The target is a Nif11 domain-containing protein from Synechococcales.

Target sequence: MASDQFYLFAALASFSTEIQEKLRRVQTPEAILEIAAQHGYEITLEQLSYYADRLNGEHWIWVNKGEAWRKRFFAKERQLDLQSA

Starting nanobody, numbered sequentially along the chain: QVQLQESGGGLVQAGGSLKLSCTASGLISSIILMGWFRQIARKKREFVASISTSNGITNYLDSVKGRFIISRDDAKNTLYLQMNSLKPEDTAVYYCAAKSVKRPGDLRGEKVYWGQGTQVTVSS

Predicted complex (target, then binder):
């Protein structure tokens, strides 16, 4: 049922220009989870990261930026580096 | 292969109400999301409201929230938009839309079908 929530949110995002505008402005993967929750869908970072290369809409901030950029956007190192000098 | 037919548009005074209908036919079991869009002359088509056919979750454009209510009659395969407290800025051609997939969970096989549109005119 978790995969159903992600799939249905992805479908809604491709439909709603309002959600697309929000998605174009995100700076973190967690912001995407928050948008999904605001619109009635519970999704996880694991789902989002796992399916990211299968999404082709320009409203997904990593589409057209290449594999390396996408991997950095989802990298745990970015979130864990708060403890590093 | 989904066909959509809208009805219910017309002329109404500001503050009034209209109820739009959209009947779906064809391969309706493939539909996962239905909604309403509107287009004001010379502007982009704008999302208004949607309802999931799987779980009934609705979503609305912020400017219509609390005034418009989307609903579905599953037995009739009919989508409705109840529009209350209408304003002149709601004047537009309203389109029914349906998003279908070939298989559940298919992120790439989506198709969107559109109706012909119905005019809503709100006079002051």
């Amino acid at each position: 049922m978790a995969s159903d929530q992600f799939y249905l949110f992805a479908a809604l995002a491709s439909f709603s220009t309002e959600i697309q505008e929000k998605l174009r402005r995100v700076q973190t993967p967690e912001a995407i989870l928050e948008i999904a929750a605001q619109h009635g869908y519970e999704i996880t970072l694991e789902q989002l990261s796992y399916y990211a290369d299968r999404l082709n809409g320009e409203h997904w901030i990593w589409v057209n930026k290449g594999e390396a950029w996408r991997k950095r956007f989802f990298a745990k190192e970015r979130q864990l580096d708060l403890q590093s000098a | 292969q989904v066909q959509l037919q809208e009805s219910g548009g017309g002329l109404v005074q500001a503050g009034g109400s209209l109820k739009l209908s959209c009947t779906a036919s064809g391969l309706i079991s493939s539909i996962i999301l239905m909604g309403w869009f509107r287009q004001i002359a010379r502007k982009k088509r704008e999302f208004v409201a949607s309802i999931s056919t799987s779980n009934g979750i609705t979503n609305y454009l912020d400017s219509v929230k609390g005034r418009f209510i989307i609903s579905r009659d599953d037995a009739k395969n009919t989508l409705y938009l109840q529009m209350n407290s209408l304003k002149p800025e709601d004047t537009a051609v309203y389109y029914c839309a349906a998003k279908s997939v070939k298989r559940p969970g298919d992120l790439r096989g989506e198709k969107v079908y559109w109706g012909q549109g119905t005019q809503v005119t709100v006079s002051s």

All structures and binding outcomes here are computed predictions, not measurements.

The binder's Ser54, in CDR2, rests against target Leu8. What would you expect changing serine 54 to isoleucine to do to binding, if anything?

Result: Probably strengthen it, and this mutant becomes the working design. Ile54 keeps the contact, and binder Ile32 now reaches Leu8 too. A hydrophobic side chain likely suits that leucine better than a hydroxyl does.

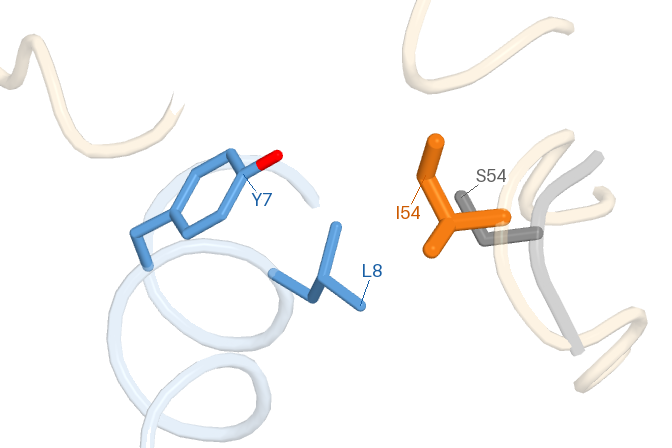
Serine 54 to isoleucine near target Tyr7 and Leu8, with the old side chain gray, the new one orange and target residues blue. Dashes in these pictures mark polar contacts in a single prediction; the text goes by what most predictions agree on, which may be fewer bonds.

Binder Ile32 (CDR1) meets target Tyr7, Leu8 and Ala11, while binder Lys99 (CDR3) lies against Ala11 and Phe15 and hydrogen-bonds to Ser14. Are isoleucine 32 to phenylalanine and lysine 99 to threonine tolerated together?

Result: No, predicted affinity falls sharply. No reliable complex emerges, and this mutant cannot separate the two replacements.

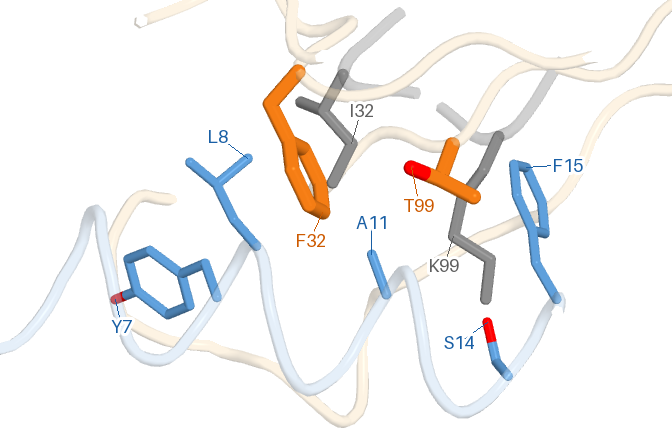
Isoleucine 32 to phenylalanine and lysine 99 to threonine, with target Tyr7, Leu8, Ala11, Ser14 and Phe15.

The binder's Ala97, in CDR3, just grazes target Phe15. Suppose it changes from alanine to leucine. Would the binder become poorer?

Result: Yes, it is predicted to be poorer. Leu97 does press against Phe15, but may crowd the space that ring occupies.

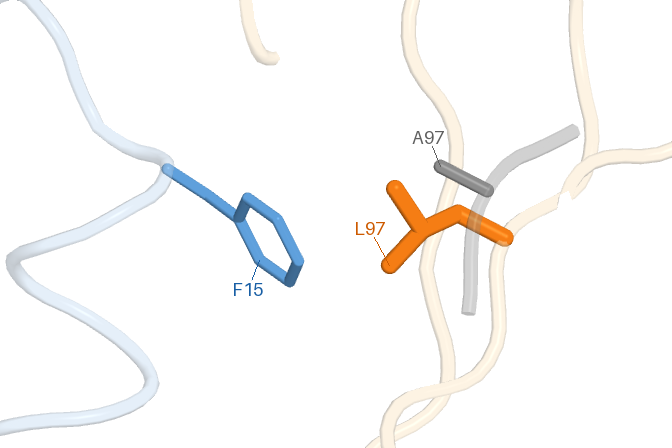
Alanine 97 to leucine, with target Phe15.

In CDR2, binder Asn55 lightly brushes target Leu8 and Tyr41. How might asparagine 55 to aspartate affect binding?

Result: Probably very little, so the working design stays. Asp55 lies against Tyr41 and accepts a hydrogen bond from it, a gain perhaps offset by the cost of stripping water from a charge.

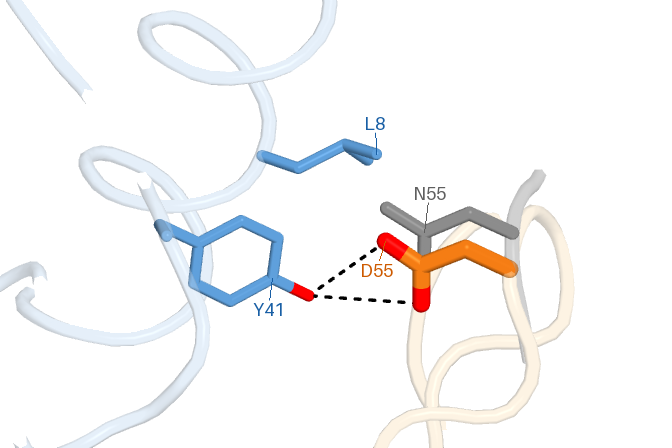
Asparagine 55 to aspartate, with target Leu8 and Tyr41.

Binder Asn59 (CDR2) touches target Leu12 and His39, hydrogen-bonding to the histidine's backbone. In CDR3, Pro104 skims target Tyr7, and Leu107 contacts target Phe6, Tyr7, Tyr51, Arg54 and Leu55. Does affinity survive asparagine 59 to lysine, proline 104 to asparagine and leucine 107 to isoleucine?

Result: No, the predicted loss is large, and the binder's placement becomes uncertain. Losing the His39 bond or reshaping the broad contact at 107 could each be responsible.

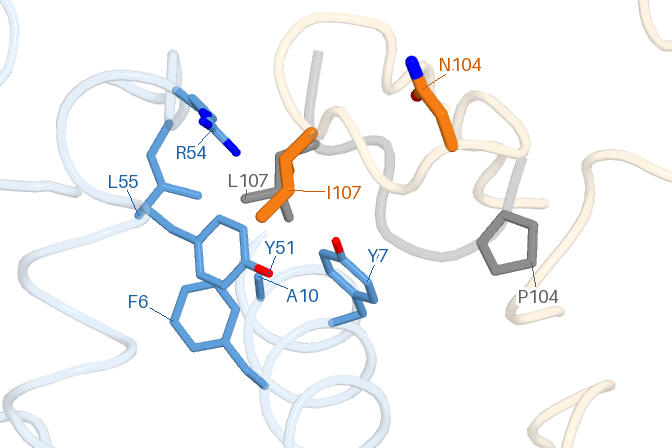
Leucine 107 to isoleucine and proline 104 to asparagine, with target Phe6, Tyr7, Ala10, Tyr51, Arg54 and Leu55.

Suppose the binder's proline 104, at the edge of target Tyr7, changes to phenylalanine. Would binding suffer?

Result: No, it is expected to be about as good, and the replacement is not kept. Phe104 covers target Asp4, Tyr7 and Leu8, but the contacts do not explain why this brings no benefit.

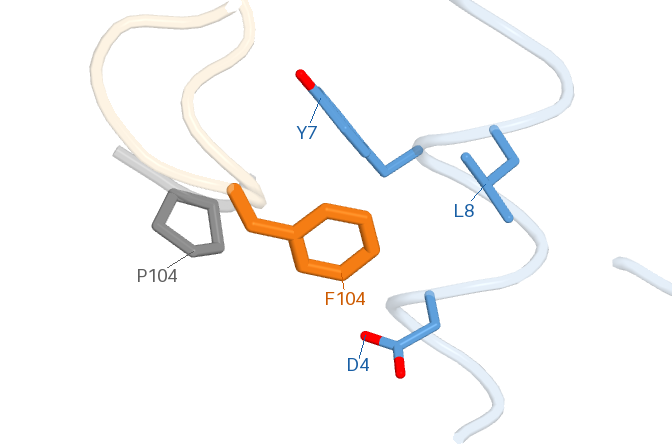
Proline 104 to phenylalanine, with target Asp4, Tyr7 and Leu8.

Binder Ala97 and Lys99 both border target Phe15, the lysine also reaching Ala11 and Ser14. What would you expect from alanine 97 to glutamine with lysine 99 to isoleucine?

Result: Probably much weaker binding, with no dependable structure. Extra bulk at 97 may again be a problem, though isoleucine's branching near the backbone could also fit poorly at 99.

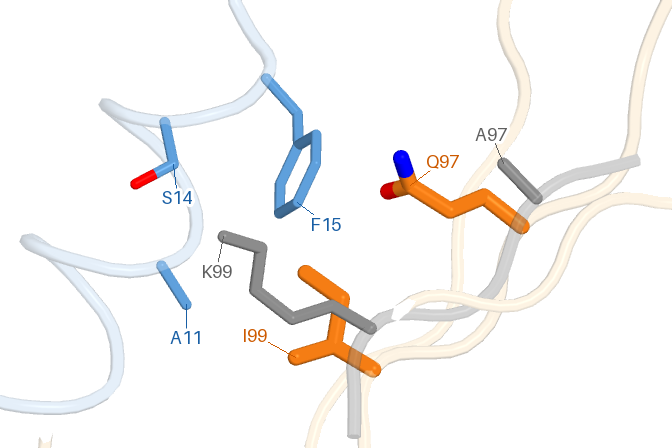
Lysine 99 to isoleucine and alanine 97 to glutamine, with target Ala11, Ser14 and Phe15.

The binder's Ser52, in CDR2, makes only glancing contact with target Leu8 and Tyr41. Is serine 52 to glycine tolerated?

Result: No, predicted affinity drops. Gly52 has no lasting contact, and binder Ile54 leaves Leu8. Glycine may loosen the loop that presents these residues.

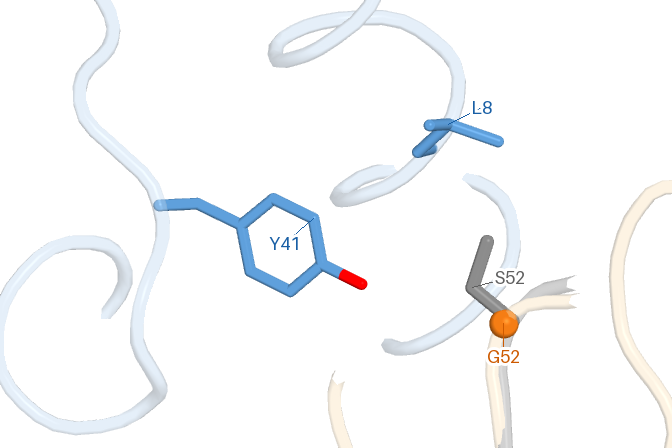
Serine 52 to glycine, with target Leu8 and Tyr41.

Binder Ile32 sits against target Tyr7, Leu8 and Ala11. Suppose isoleucine 32 to phenylalanine is the only replacement. Would the binder be poorer?

Result: Yes, far poorer in the prediction. Phe32 touches the same residues, so its contacts do not explain the drop, though a rigid ring may fit badly against this helix. This replacement could account for the earlier loss alongside Thr99.

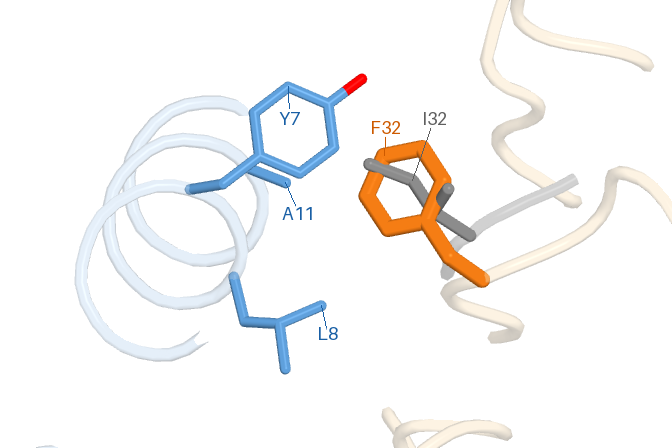
Isoleucine 32 to phenylalanine, with target Tyr7, Leu8 and Ala11.

Binder Gly35 (CDR1) is just within reach of target Phe15, and Ser50 (CDR2) of Leu12 and Phe15. What might glycine 35 to alanine plus serine 50 to aspartate do to binding?

Result: Probably weaken it greatly, and no convincing complex forms. A charge beside these hydrophobic residues is likely costly, and the added methyl may crowd Phe15, but neither is tested alone.

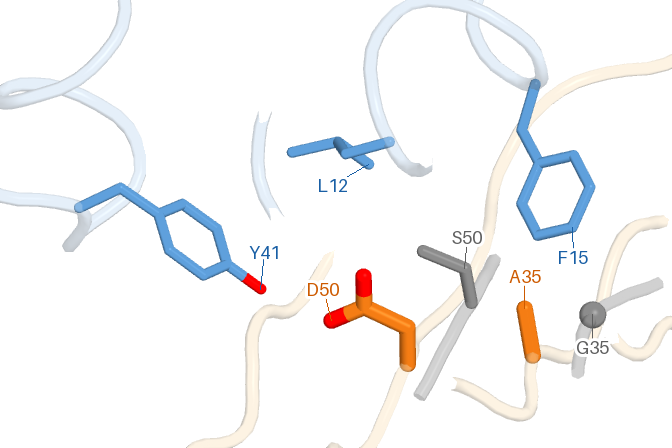
Serine 50 to aspartate and glycine 35 to alanine, with target Leu12, Phe15 and Tyr41.

Binder Ser52 and Asn55 skirt target Leu8 and Tyr41, while Lys99 contacts target Ala11, Ser14 and Phe15. Are serine 52 to asparagine, asparagine 55 to aspartate and lysine 99 to leucine tolerated together?

Result: Yes, predicted affinity even improves, and all three enter the working design. Asn52 and Asp55 each hydrogen-bond to Tyr41. Leu99 gives up the Ser14 bond but stays against Ala11 and Phe15, which plausibly prefer an uncharged neighbor. Asp55 alone made little difference, so the gain likely needs one or both of the others.

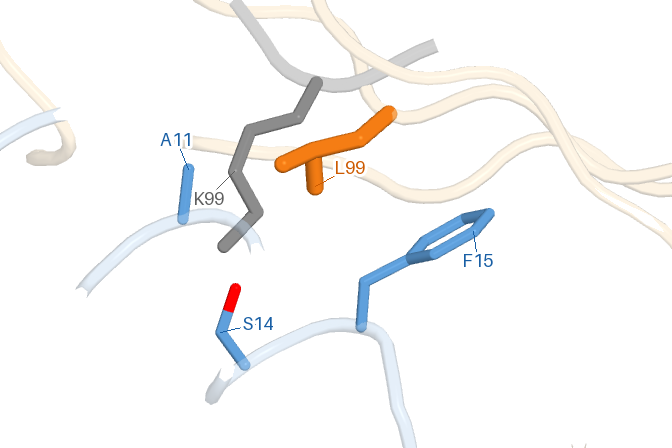
Lysine 99 to leucine, with target Ala11, Ser14 and Phe15.

In CDR1, binder Ile32 now touches target Tyr7, and Leu33 meets Ala11, Leu12 and Phe15. Suppose isoleucine 32 to leucine and leucine 33 to isoleucine are both present. Would the binder become poorer?

Result: No, it is predicted to be better, and this becomes the working design. Leu32 spans Tyr7 and Leu8, and Ile33 keeps the same partners, although binder Asn52 loses its bond to target Tyr41. Only branching changes, so a closer fit by either or both is the likely reason.

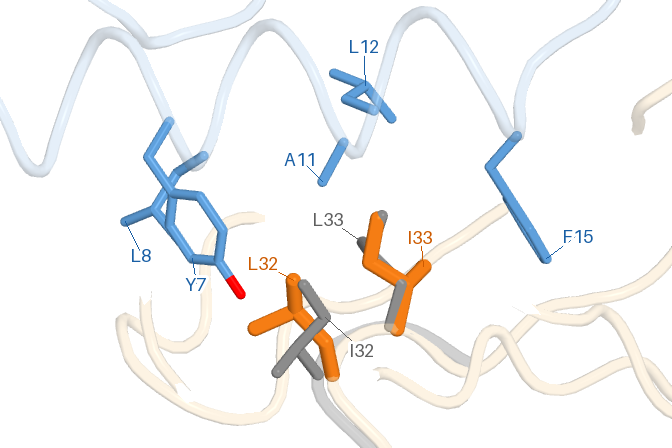
Leucine 33 to isoleucine and isoleucine 32 to leucine, with target Tyr7, Leu8, Ala11, Leu12 and Phe15.

The backbone of binder Gly105, in CDR3, hydrogen-bonds to target Tyr7. What would you expect glycine 105 to tyrosine to do to binding?

Result: Probably nothing much, and glycine stays. Tyr105 preserves the bond and leans on target Asp4 and Tyr7, perhaps at too exposed an edge to matter.

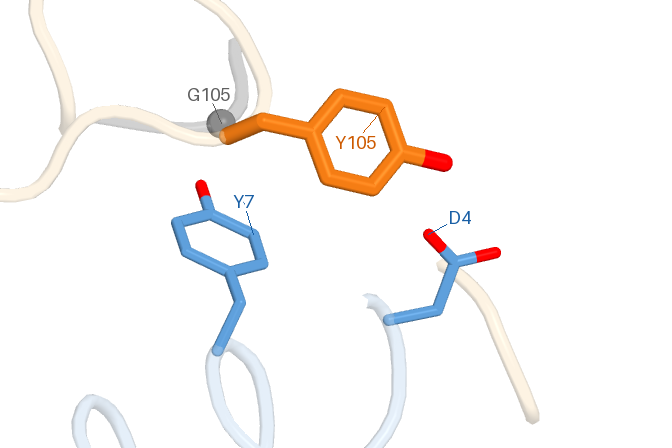
Glycine 105 to tyrosine, with target Asp4 and Tyr7.

Binder Asp106, also in CDR3, scarcely reaches target Tyr7. Is aspartate 106 to serine tolerated?

Result: Yes, with predicted affinity about unchanged, and the working design stands. Ser106 is just as peripheral, suggesting the charge matters little.

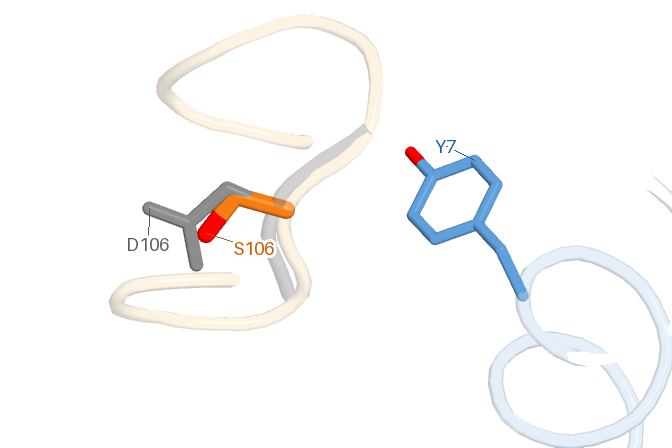
Aspartate 106 to serine, with target Tyr7.

Binder Asn52 grazes target Leu8 and Tyr41, Asn59 hydrogen-bonds to the backbone and side chain of target His39, and Leu99 lies on target Ala11 and Phe15. Suppose we combine asparagine 52 to aspartate, asparagine 59 to glutamate and leucine 99 to methionine. Would binding suffer?

Result: Yes, the predicted decline is large. Asp52 bonds to Tyr41 while binder Asp55 stops doing so, Glu59 holds only the side chain of His39, and Met99 keeps the same partners. Clustered negative charges in CDR2 may be the cause, but no replacement is isolated here.

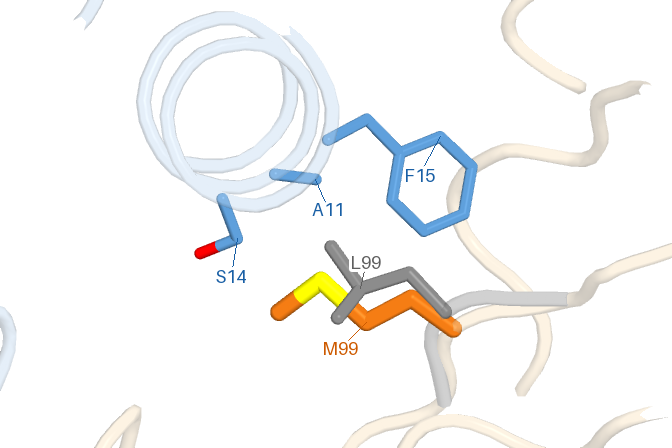
Leucine 99 to methionine, with target Ala11, Ser14 and Phe15 and the old binder laid onto the new pose.

Binder Asn52 sits at the fringe of target Leu8 and Tyr41. What would asparagine 52 to aspartate do by itself?

Result: Probably weaken binding greatly. The binder shifts, Asp52 bonds to target Tyr51 instead, and contacts with target Tyr7, Ala11 and Phe15 are lost. A second negative charge near binder Asp55 may be unfavorable, which would fit the previous mutant too.

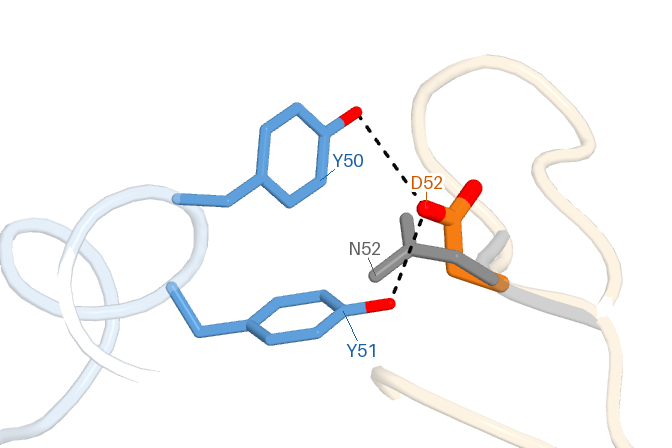
Asparagine 52 to aspartate, with target Tyr50 and Tyr51 and the old binder laid onto the new pose.

Binder Ala97 now rests on target Phe15, and the Gly105 backbone bonds to target Tyr7. Are alanine 97 to leucine and glycine 105 to glutamate tolerated together?

Result: No, predicted affinity falls steeply and no trustworthy pose remains. Leu97 was unfavorable alone earlier, so crowding is again plausible, while the share due to Glu105 is unknown.

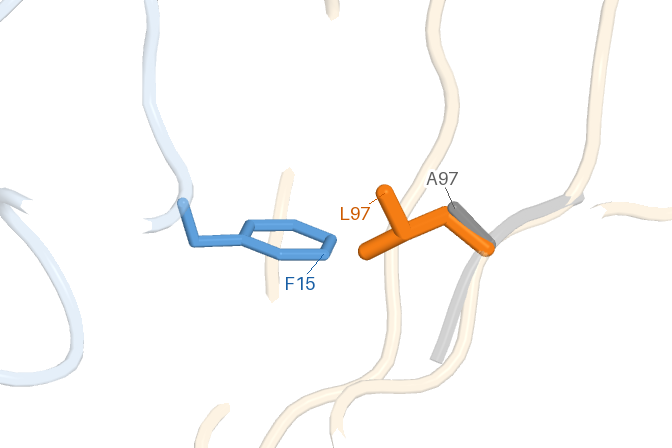
Alanine 97 to leucine, with target Phe15 and the mutant laid onto the earlier design's pose.

The best design overall carries Leu32, Ile33, Asn52, Ile54, Asp55 and Leu99, and is predicted to bind far better than the starting nanobody.

Final sequence: QVQLQESGGGLVQAGGSLKLSCTASGLISSILIMGWFRQIARKKREFVASINTIDGITNYLDSVKGRFIISRDDAKNTLYLQMNSLKPEDTAVYYCAALSVKRPGDLRGEKVYWGQGTQVTVSS

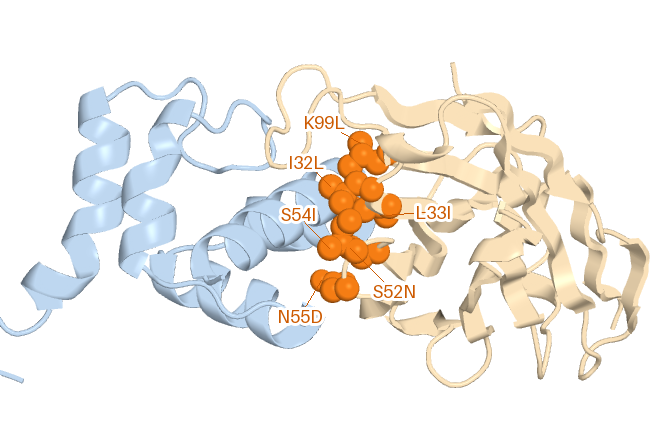
The final complex, with the target pale blue, the binder pale orange and side chains that differ from the start as orange spheres.

The predictions favor a binder that fits closely over the target's hydrophobic helix face of Tyr7, Leu8, Ala11, Leu12 and Phe15. Aliphatic side chains at binder positions 32, 33, 99 and 107 cover that face, and isoleucine is preferred to serine at 54. Around target Phe15, binder Phe37, Phe47 and Val112 supply packing, while positions 35, 50 and 97 stay small in the favored designs. At the polar edge, binder Asn59 hydrogen-bonds to target His39, and Asp55 to target Tyr41.

The predictions disfavor phenylalanine at binder position 32, bulk at 97, and glycine or aspartate at 52. Combined mutants also cast doubt on charges at 50 and 59. Aromatic rings at 104 or 105 add contact without a predicted gain, so fit at the center appears to count for more than extra surface at the rim.